# Swaps in a nanobody against a Naegleria rhodanese domain-containing protein

A loop tyrosine, with the binder's CDR1 and CDR3 both resting against it, marks this site on a rhodanese domain-containing protein from Naegleria. The site also includes a histidine-bearing strand, a helical surface and several glutamates. Structures and binding outcomes here are all computed predictions, with no measurements behind them.

Target sequence: MKIEFIEPEDLRYRIESNDQNFHIIDLRDYDYSVGYIRTPTEEQYHHITTEEFTTEVVKQLISENVLSSNSRVDFIFHCFYSQQRGPTAAMKMSNILKNLDDSNSDVESRIGVKVLRGGWGLWNTRFYNDEKVIVKLPDSEEEESTSDEDDDEY

Starting nanobody (VHH): QVQLVESGGGLVQAGGSLRLSCAASGSISFILSQGWYRQAPGKQRELVATIQFNGFKIYADSVKGRFTISRDNAKNTVYLQMNSLKPEDTAVYYCRHRIYSRGGAYDYWGQGTQVTVSS

Predicted structure:
Amino acid sequence: MKIEFIEPEDLRYRIESNDQNFHIIDLRDYDYSVGYIRTPTEEQYHHITTEEFTTEVVKQLISENVLSSNSRVDFIFHCFYSQQRGPTAAMKMSNILKNLDDSNSDVESRIGVKVLRGGWGLWNTRFYNDEKVIVKLPDSEEEESTSDEDDDEY
Amino acid sequence: QVQLVESGGGLVQAGGSLRLSCAASGSISFILSQGWYRQAPGKQRELVATIQFNGFKIYADSVKGRFTISRDNAKNTVYLQMNSLKPEDTAVYYCRHRIYSRGGAYDYWGQGTQVTVSS
């Protein structure tokens, strides 16, 4: 099985098309900030760190999200930049899928493994403040600095 | 500051049940996930169960079918229902909340509650 990248614009198109045959695996940990990628349904988004992304979790994701239908389903991995944690987890999933081969060969052929190019960072820059594709987290622990007008610098 | 308080531990006979609770208080903006870990003497802390904000649950293989994680979002509280307990479940159980705060995600841990399962 080959891991491939998906470009932000292509993922955006799937979101806007209400495509429910993909799942986001967001591996950010200490660097989780601002928000996350809006998916057509909440069940399509998963915040699962590298330490949590085990064989058991992969099997559970398949059982809950792939075995329930006959459609092809893509798992799209990212972290902040998609340079290390995202690709590593995608490779791990691909290896796990190979080891499921004989008893689940039809299921394995219906699963895609992709990495979002540029991760959260590129997504947030490319589609800044667009609520159609970004869910912003509440900013409840500190007031905004009113002396700073850098919001439109990007 | 975030404080976590576990409760519900204790001594129980094999085959029995316990329910653990963990309430978070303090400055809580958004809980990303909640969970339970355990540590037996001389062993490393291990995952028992977690629940993400969207409801996705993760269980260690050793507890699947016996333990159930649940939560009450209004109270920032996570629960672990432990059924069919075995002596090997004996450990200190720690709750963890992963909370988005000040532009980052941080893990907060409770002090632990002892669970002892006698044979």
């Amino acid at each position: 099985m080959k891991i491939e990248f998906i470009e932000p614009e292509d993922l955006r198109y799937r979101i806007e098309s209400n495509d429910q045959n993909f799942h986001i695996i967001d591996l950010r940990d200490y660097d989780y900030s601002v928000g996350y990628i809006r998916t057509p349904t909440e069940e399509q988004y998963h915040h699962i760190t590298t330490e949590e992304f085990t064989t058991e979790v992969v099997k559970q994701l398949i059982s809950e999200n792939v075995l329930s239908s006959n459609s092809r389903v893509d798992f799209i991995f990212h972290c902040f930049y998609s340079q290390q944690r995202g690709p590593t987890a995608a490779m791990k999933m691909s290896n796990i899928l190979k080891n499921l081969d004989d008893s689940n060969s039809d299921v394995e052929s219906r699963i895609g493994v992709k990495v979002l190019r540029g991760g959260w960072g590129l997504w947030n820059t490319r589609f800044y403040n667009d609520e159609k594709v970004i869910v912003k987290l509440p900013d409840s622990e500190e007031e905004e600095s009113t002396s700073d007008e850098d919001d439109d610098e990007y | 500051q975030v404080q976590l308080v576990e409760s519900g531990g204790g001594l129980v006979q094999a085959g029995g049940s316990l329910r653990l609770s963990c309430a978070a208080s303090g400055s809580i903006s958004f809980i990303l996930s909640q969970g339970w870990y355990r540590q037996a003497p001389g062993k490393q802390r291990e995952l028992v169960a977690t629940i993400q904000f969207n409801g996705f649950k993760i269980y260690a293989d050793s507890v699947k079918g016996r333990f159930t994680i649940s939560r009450d979002n209004a109270k920032n509280t996570v629960y672990l229902q432990m059924n069919s307990l075995k002596p090997e479940d004996t450990a200190v159980y720690y709750c963890r909340h992963r909370i988005y705060s000040r532009g980052g995600a941080y893990d907060y841990w409770g002090q632990g509650t002892q669970v002892t399962v006698s044979s």

Numbering runs sequentially along each chain and follows no antibody scheme. Residues belong to the binder unless marked as the target's. Each mutant is built on the incumbent, the best design so far, and compared with it.

## p.Phe30Glu

Phe30 in CDR1 lies against target Leu137 and Pro138. The swap to glutamate is predicted to weaken binding and is dropped. No reliable pose emerges, but a carboxylate is probably a poor partner for these nonpolar side chains.

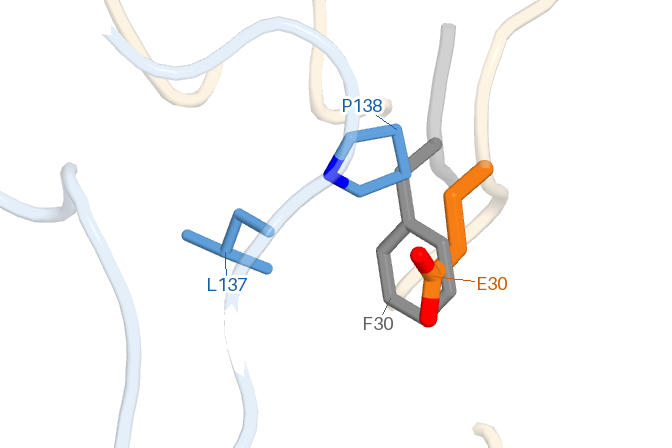
The p.Phe30Glu swap beside target Leu137 and Pro138, with the old side chain gray, the new one orange and target residues blue. In every panel, a dashed line is a polar contact in that particular model; the discussion ignores those that don't recur across predictions.

## p.Gln52Thr, p.Arg98Tyr and p.Gly103Asp

Gln52 in CDR2 hydrogen-bonds to the backbone of target His47. In CDR3, Arg98 forms a salt bridge with target Glu52, and Gly103 grazes target Tyr32 and Ser33. Together the swaps impair predicted binding, so the incumbent stays. The mutant's placement is uncertain. Losing the salt bridge is a plausible cause, though no swap is isolated.

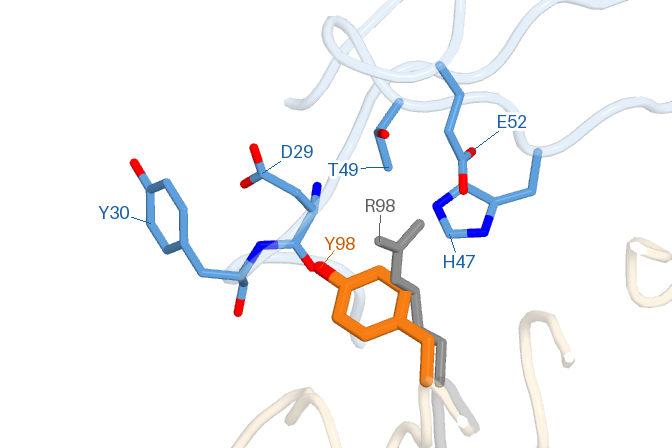
The p.Arg98Tyr swap, overlaid on the incumbent's pose, near target His47, Thr49 and Glu52.

## p.Ile58Leu

Ile58 in CDR2 sits against target Val57, on a helix. With leucine here, binding would probably be badly compromised, and isoleucine is retained. The new contacts cannot be assigned. Since the two side chains match in size and are both hydrophobic, the fit likely depends on where the chain branches.

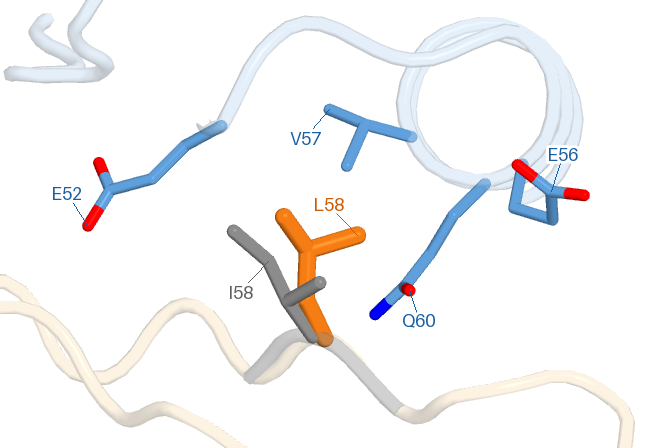
The p.Ile58Leu swap, overlaid on the incumbent's pose, with target Glu56, Val57 and Gln60.

## p.Phe56Arg

Phe56 in CDR2 nestles between the target's strand residue His46 and its helical Gln60, Leu61 and Glu64. Arginine greatly weakens predicted binding and is discarded. It yields no dependable pose. Any attraction to target Glu64 apparently fails to make up for losing the nonpolar ring.

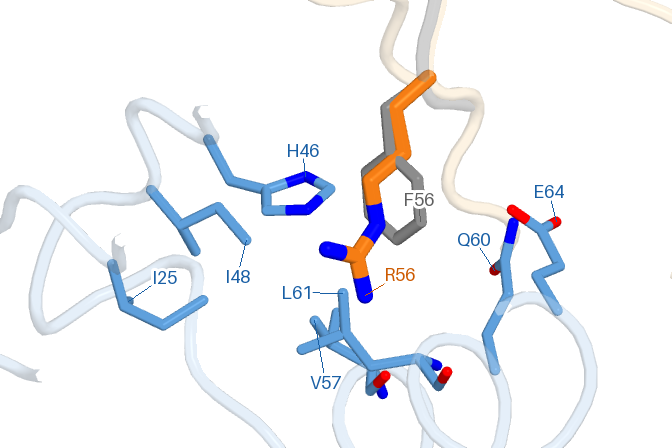
The p.Phe56Arg swap, overlaid on the incumbent's pose, among target His46, Gln60, Leu61 and Glu64.

## p.Tyr59Trp, p.Arg98Leu and p.Tyr100Leu

Tyr59 in CDR2 brushes target Gln60, while Arg98 pairs with target Glu52. Tyr100 in CDR3 rests on target Tyr32, Ser33 and Leu137 and hydrogen-bonds to the backbone of target Val34. The set severely impairs modelled binding and is dropped. The pose is unresolved. Leucine side chains can supply neither the salt bridge nor the hydrogen bond, which may explain the loss, though tryptophan could contribute.

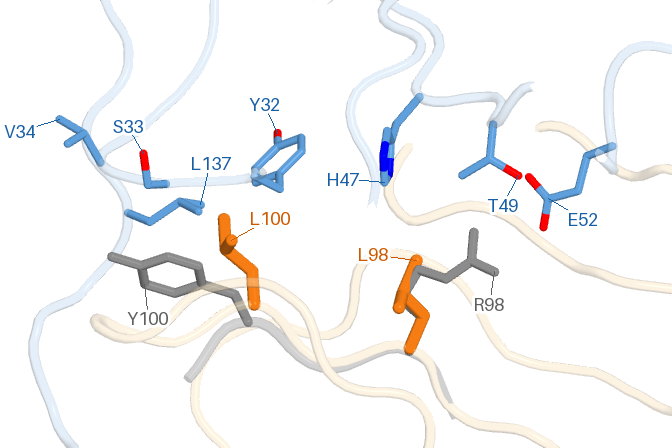
The p.Tyr100Leu and p.Arg98Leu swaps, overlaid on the incumbent's pose, with target Tyr32, Val34, Glu52 and Leu137.

## p.Leu32Gln

Leu32 in CDR1 leans on the target's loop tyrosine, Tyr32. If glutamine took its place, binding would be expected to suffer, so leucine stays. No trustworthy pose results, but the target's ring probably prefers a hydrocarbon neighbor to an amide that needs hydrogen-bond partners.

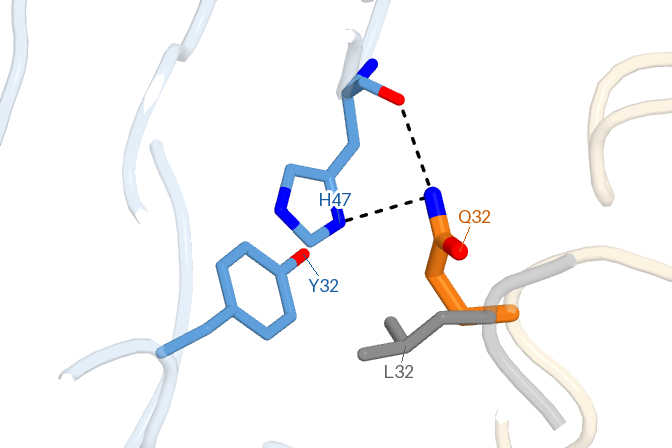
The p.Leu32Gln swap beside target Tyr32 and His47.

## p.Phe56Val

This swap replaces the ring lodged among target His46, Gln60, Leu61 and Glu64 with a small branched side chain. It sharply weakens predicted binding and is rejected. The mutant cannot be placed with confidence. Valine is nonpolar but likely too short to span the space between strand and helix.

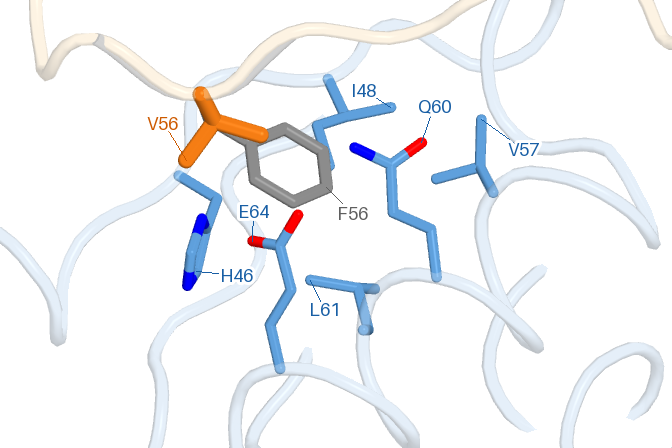
The p.Phe56Val swap, overlaid on the incumbent's pose, with target His46, Gln60, Leu61 and Glu64.

## p.Gln52Leu

Gln52, which hydrogen-bonds to the backbone of target His47, now changes alone. The swap is worth a look because it improves predicted binding, and this mutant becomes the incumbent. Leu52 packs against target Ile48, and Asn54 gains a hydrogen bond to target His46, while Tyr100 loses its bond to the backbone of target Val34. Nonpolar packing on the strand seems to outweigh the bonds given up, perhaps because an amide must shed water to enter the interface.

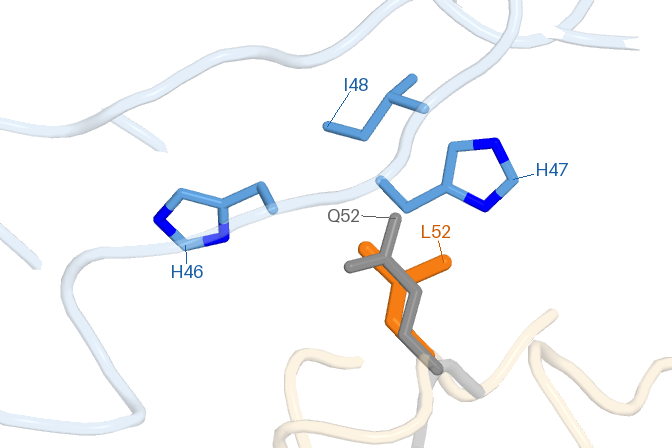
The p.Gln52Leu swap beside target His46, His47 and Ile48.

## p.Gln34Met

Gln34 in CDR1 has no consistent contact with the target. With methionine here, binding is expected to improve, and the swap joins Leu52 in the incumbent. Met34 has no consistent contact either, so the contacts do not explain the gain. An effect on the nanobody's own packing is possible.

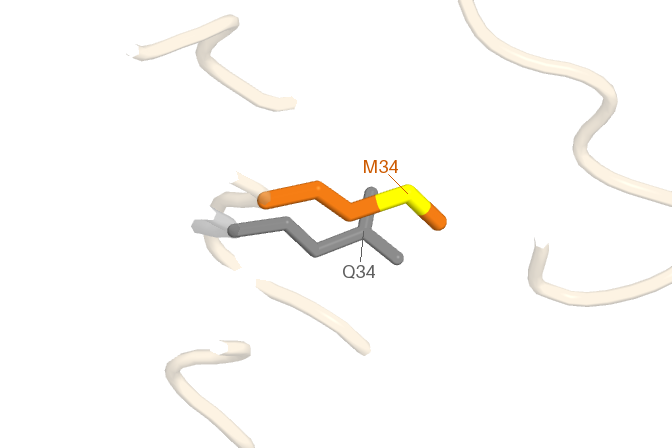
The p.Gln34Met swap, with no target residue near enough to draw.

## p.Gly104Met

Gly104 in CDR3 skims target Tyr30 and Tyr32. Methionine weakens computed binding and is not kept. Met104 still only skims those rings, although Leu32 picks up contact with target His47. The added side chain may restrict the loop without finding useful packing of its own.

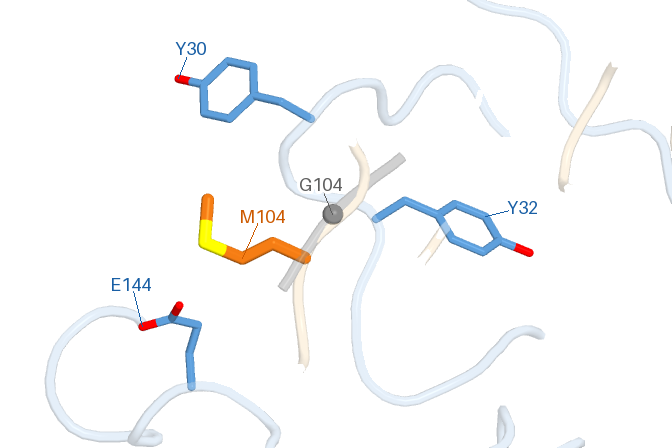
The p.Gly104Met swap near target Tyr30, Tyr32 and Glu144.

## p.Gly104Arg

The same glycine, at the edge of target Tyr30 and Tyr32, becomes long and positively charged. This strongly impairs predicted binding, and glycine stays. Arg104 makes the same marginal contacts and gains no salt bridge. The loop may need glycine's backbone freedom, though the contacts leave the size of the loss unexplained.

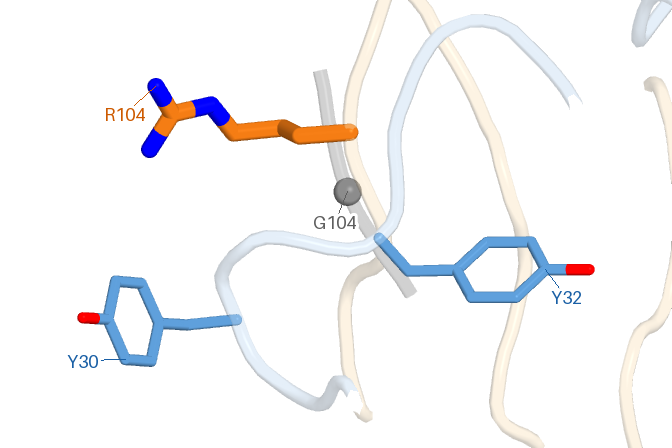
The p.Gly104Arg swap beside target Tyr30 and Tyr32.

## p.Asn54Met, p.Arg96Lys and p.Arg102Lys

Asn54 in CDR2 hydrogen-bonds to target His46 and the backbone of target Tyr45. In CDR3, Arg96 and Arg102 form salt bridges with target Glu52 and Glu141, respectively. If these swaps were made, predicted binding would be heavily compromised, so none is kept.

Met54 lies against target Glu42 without those hydrogen bonds. Lys96 hardly reaches target Glu52, and Arg98 also loses its bridge there. Lys102 pairs with target Glu143 and Glu144. The lost bonds to the target's strand and its Glu52 are likely causes, but their shares cannot be separated.

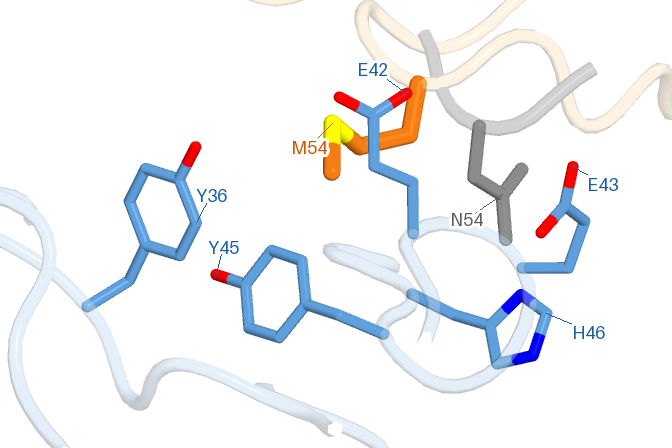
The p.Asn54Met swap near target Glu42, Tyr45 and His46.

## p.Arg102Lys

Here Arg102, the partner of target Glu141, changes alone. Lysine has essentially no effect on predicted binding, and the incumbent stands. Lys102 only brushes that glutamate, suggesting that this salt bridge is dispensable and that the previous mutant's loss comes mainly from position 54, position 96 or both.

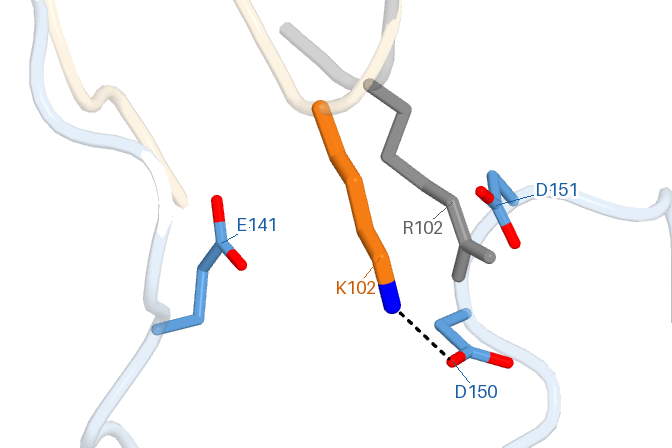
The p.Arg102Lys swap, with the incumbent overlaid on the new pose, near target Glu141, Asp150 and Asp151.

## p.Tyr59Ile, p.Ser101Arg and p.Gly103Arg

Tyr59 lightly touches target Gln60, Ser101 in CDR3 grazes target Ser140, and Gly103 has no persistent contact in this incumbent. The combination improves modelled binding, and all three swaps are carried forward.

Ile59 makes a backbone hydrogen bond to target Gln60. Arg101 finds no steady partner, and Arg103 just reaches target Tyr30 and Tyr32. Elsewhere, Leu52 gains packing against target His46, and the backbones of Gly104 and target Tyr32 form a hydrogen bond. Better seating of the loops, or added positive charge near an acidic target, may be responsible, but no single swap can be credited.

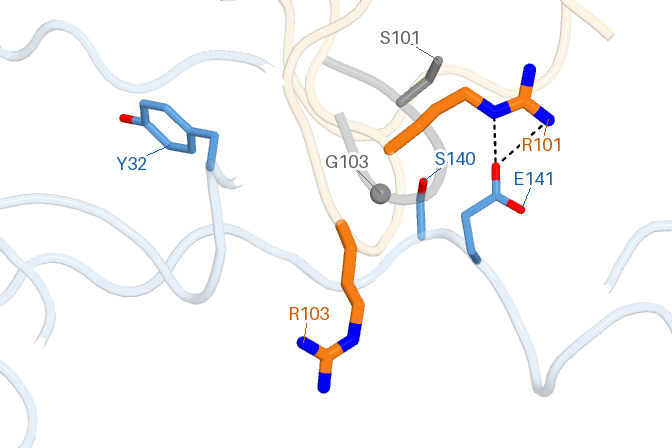
The p.Gly103Arg and p.Ser101Arg swaps with target Tyr32, Ser140 and Glu141.

## p.Ser29Asn, p.Phe56Asn and p.Lys57Thr

Ser29 in CDR1 skims target Pro138 and Ser140. Phe56 occupies its niche between the target's strand and helix, and Lys57 makes a backbone hydrogen bond to target Gln60. With these swaps, binding is expected to be severely compromised, and the incumbent holds. No convincing pose is found. Removal of the ring is the leading suspect, given the single swaps at position 56.

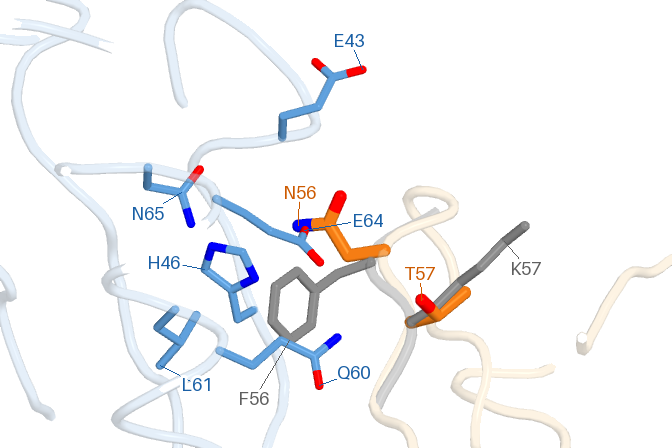
The p.Phe56Asn and p.Lys57Thr swaps, overlaid on the incumbent's pose, with target His46, Gln60, Leu61 and Glu64.

## p.Ser27Asn, p.Tyr100Arg and p.Tyr106His

Tyr100 rests on target Tyr32, Ser33 and Leu137, while Ser27 in CDR1 and Tyr106 in CDR3 lack lasting target contacts. The swaps weaken predicted binding and are dropped.

Arg100 keeps the same neighbors and adds hydrogen bonds to the backbone of target Ser33 and Pro138. Asn27 grazes target Glu141 and Glu142, His106 remains without a partner, and Ala105 loses its packing on target Tyr32. A poorer fit around that tyrosine may outweigh the new bonds, though the swap responsible is unclear.

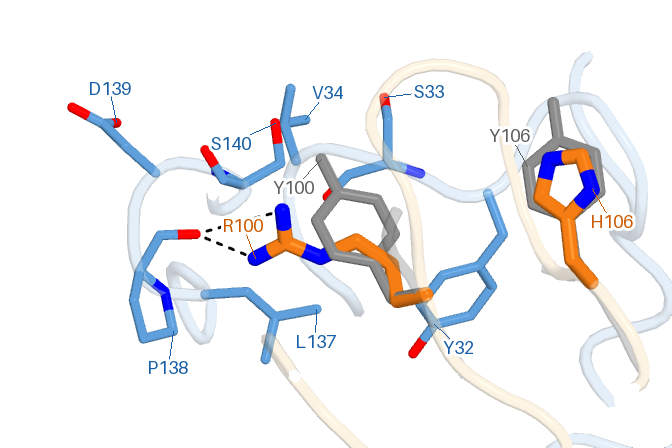
The p.Tyr100Arg and p.Tyr106His swaps with target Tyr32, Ser33, Leu137 and Pro138.

## p.Phe56Leu

Phe56, in contact with target His46, Gln60, Leu61 and Glu64, gives way to a sizeable aliphatic residue. This greatly impairs computed binding, so phenylalanine stays. Of those partners, Leu56 retains only target Gln60 and Glu64. Leu52 also loses target His46, and Ile59 its backbone bond to target Gln60, although Arg98 gains a hydrogen bond to target Thr49. The broad, flat ring appears to help seat the surrounding CDR2.

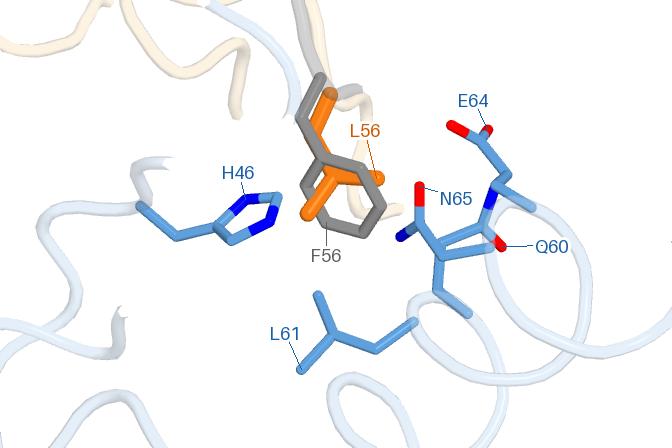
The p.Phe56Leu swap among target His46, Gln60, Leu61 and Glu64.

## p.Ile59Tyr, p.Arg101Gln and p.Gly104Asp

Ile59 and Gly104 make backbone hydrogen bonds to target Gln60 and Tyr32, respectively, and Arg101 has no regular partner. If all three changed, predicted binding would be greatly compromised, so the mutant is set aside.

Both bonds disappear: Tyr59 only brushes target Glu56 and Gln60, and Asp104 skims target Tyr30 and Tyr32. Gln101 remains unpaired, Leu52 loses target His46, and Ala105 loses target Tyr32. The result fits a preference for glycine at 104, but the restored tyrosine and the more negative charge could also matter.

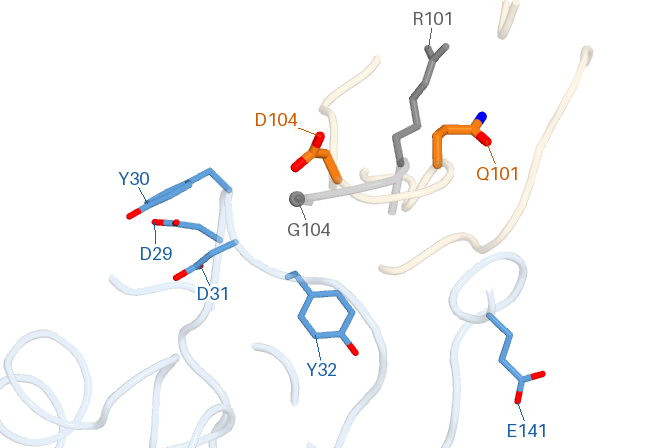
The p.Gly104Asp and p.Arg101Gln swaps with target Asp29, Tyr30, Tyr32 and Glu141.

## The design with p.Gln34Met, p.Gln52Leu, p.Tyr59Ile, p.Ser101Arg and p.Gly103Arg

The best design overall carries these five swaps. Its predicted binding is far better than that of the starting nanobody, and its interface is modelled with moderate confidence.

Final sequence: QVQLVESGGGLVQAGGSLRLSCAASGSISFILSMGWYRQAPGKQRELVATILFNGFKIIADSVKGRFTISRDNAKNTVYLQMNSLKPEDTAVYYCRHRIYRRRGAYDYWGQGTQVTVSS

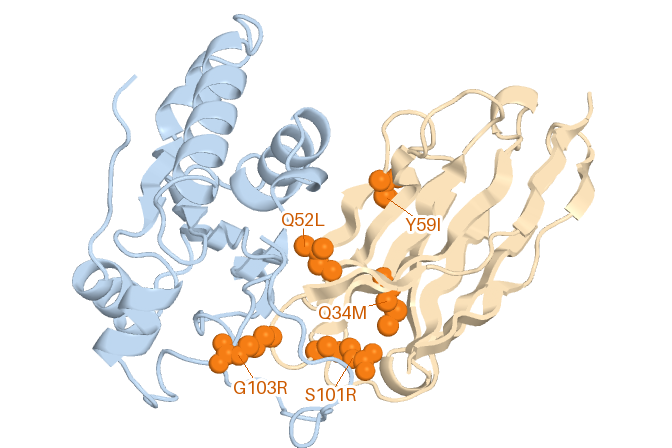
The whole final complex, with the target pale blue, the binder pale orange and side chains that differ from the start as orange spheres.

## What this target wants from a binder

Along the target's strand and helix, the predictions favor a closely fitted, largely nonpolar CDR2. That means phenylalanine at 56, isoleucine at 58 against target Val57, and leucine at 52 against target His46 and Ile48. Even leucine is a costly replacement at 56 or 58. A hydrogen-bonding asparagine at 54 and arginines at 96 and 98, facing target Glu52, also appear favored, although that evidence comes from combined swaps.

Around the target's loops, the predictions favor leucine at 32 against target Tyr32, phenylalanine at 30 against target Leu137, glycine at 104 and, less certainly, tyrosine at 100. Met34 helps for reasons the contacts do not reveal, and Ile59, Arg101 and Arg103 are supported only as a set. Position 102 accepts arginine or lysine.

The changes to avoid, on these predictions, are putting polar or charged side chains on the nonpolar contacts, shrinking the ring at 56, adding a side chain at 104, and giving up the salt bridges to target Glu52.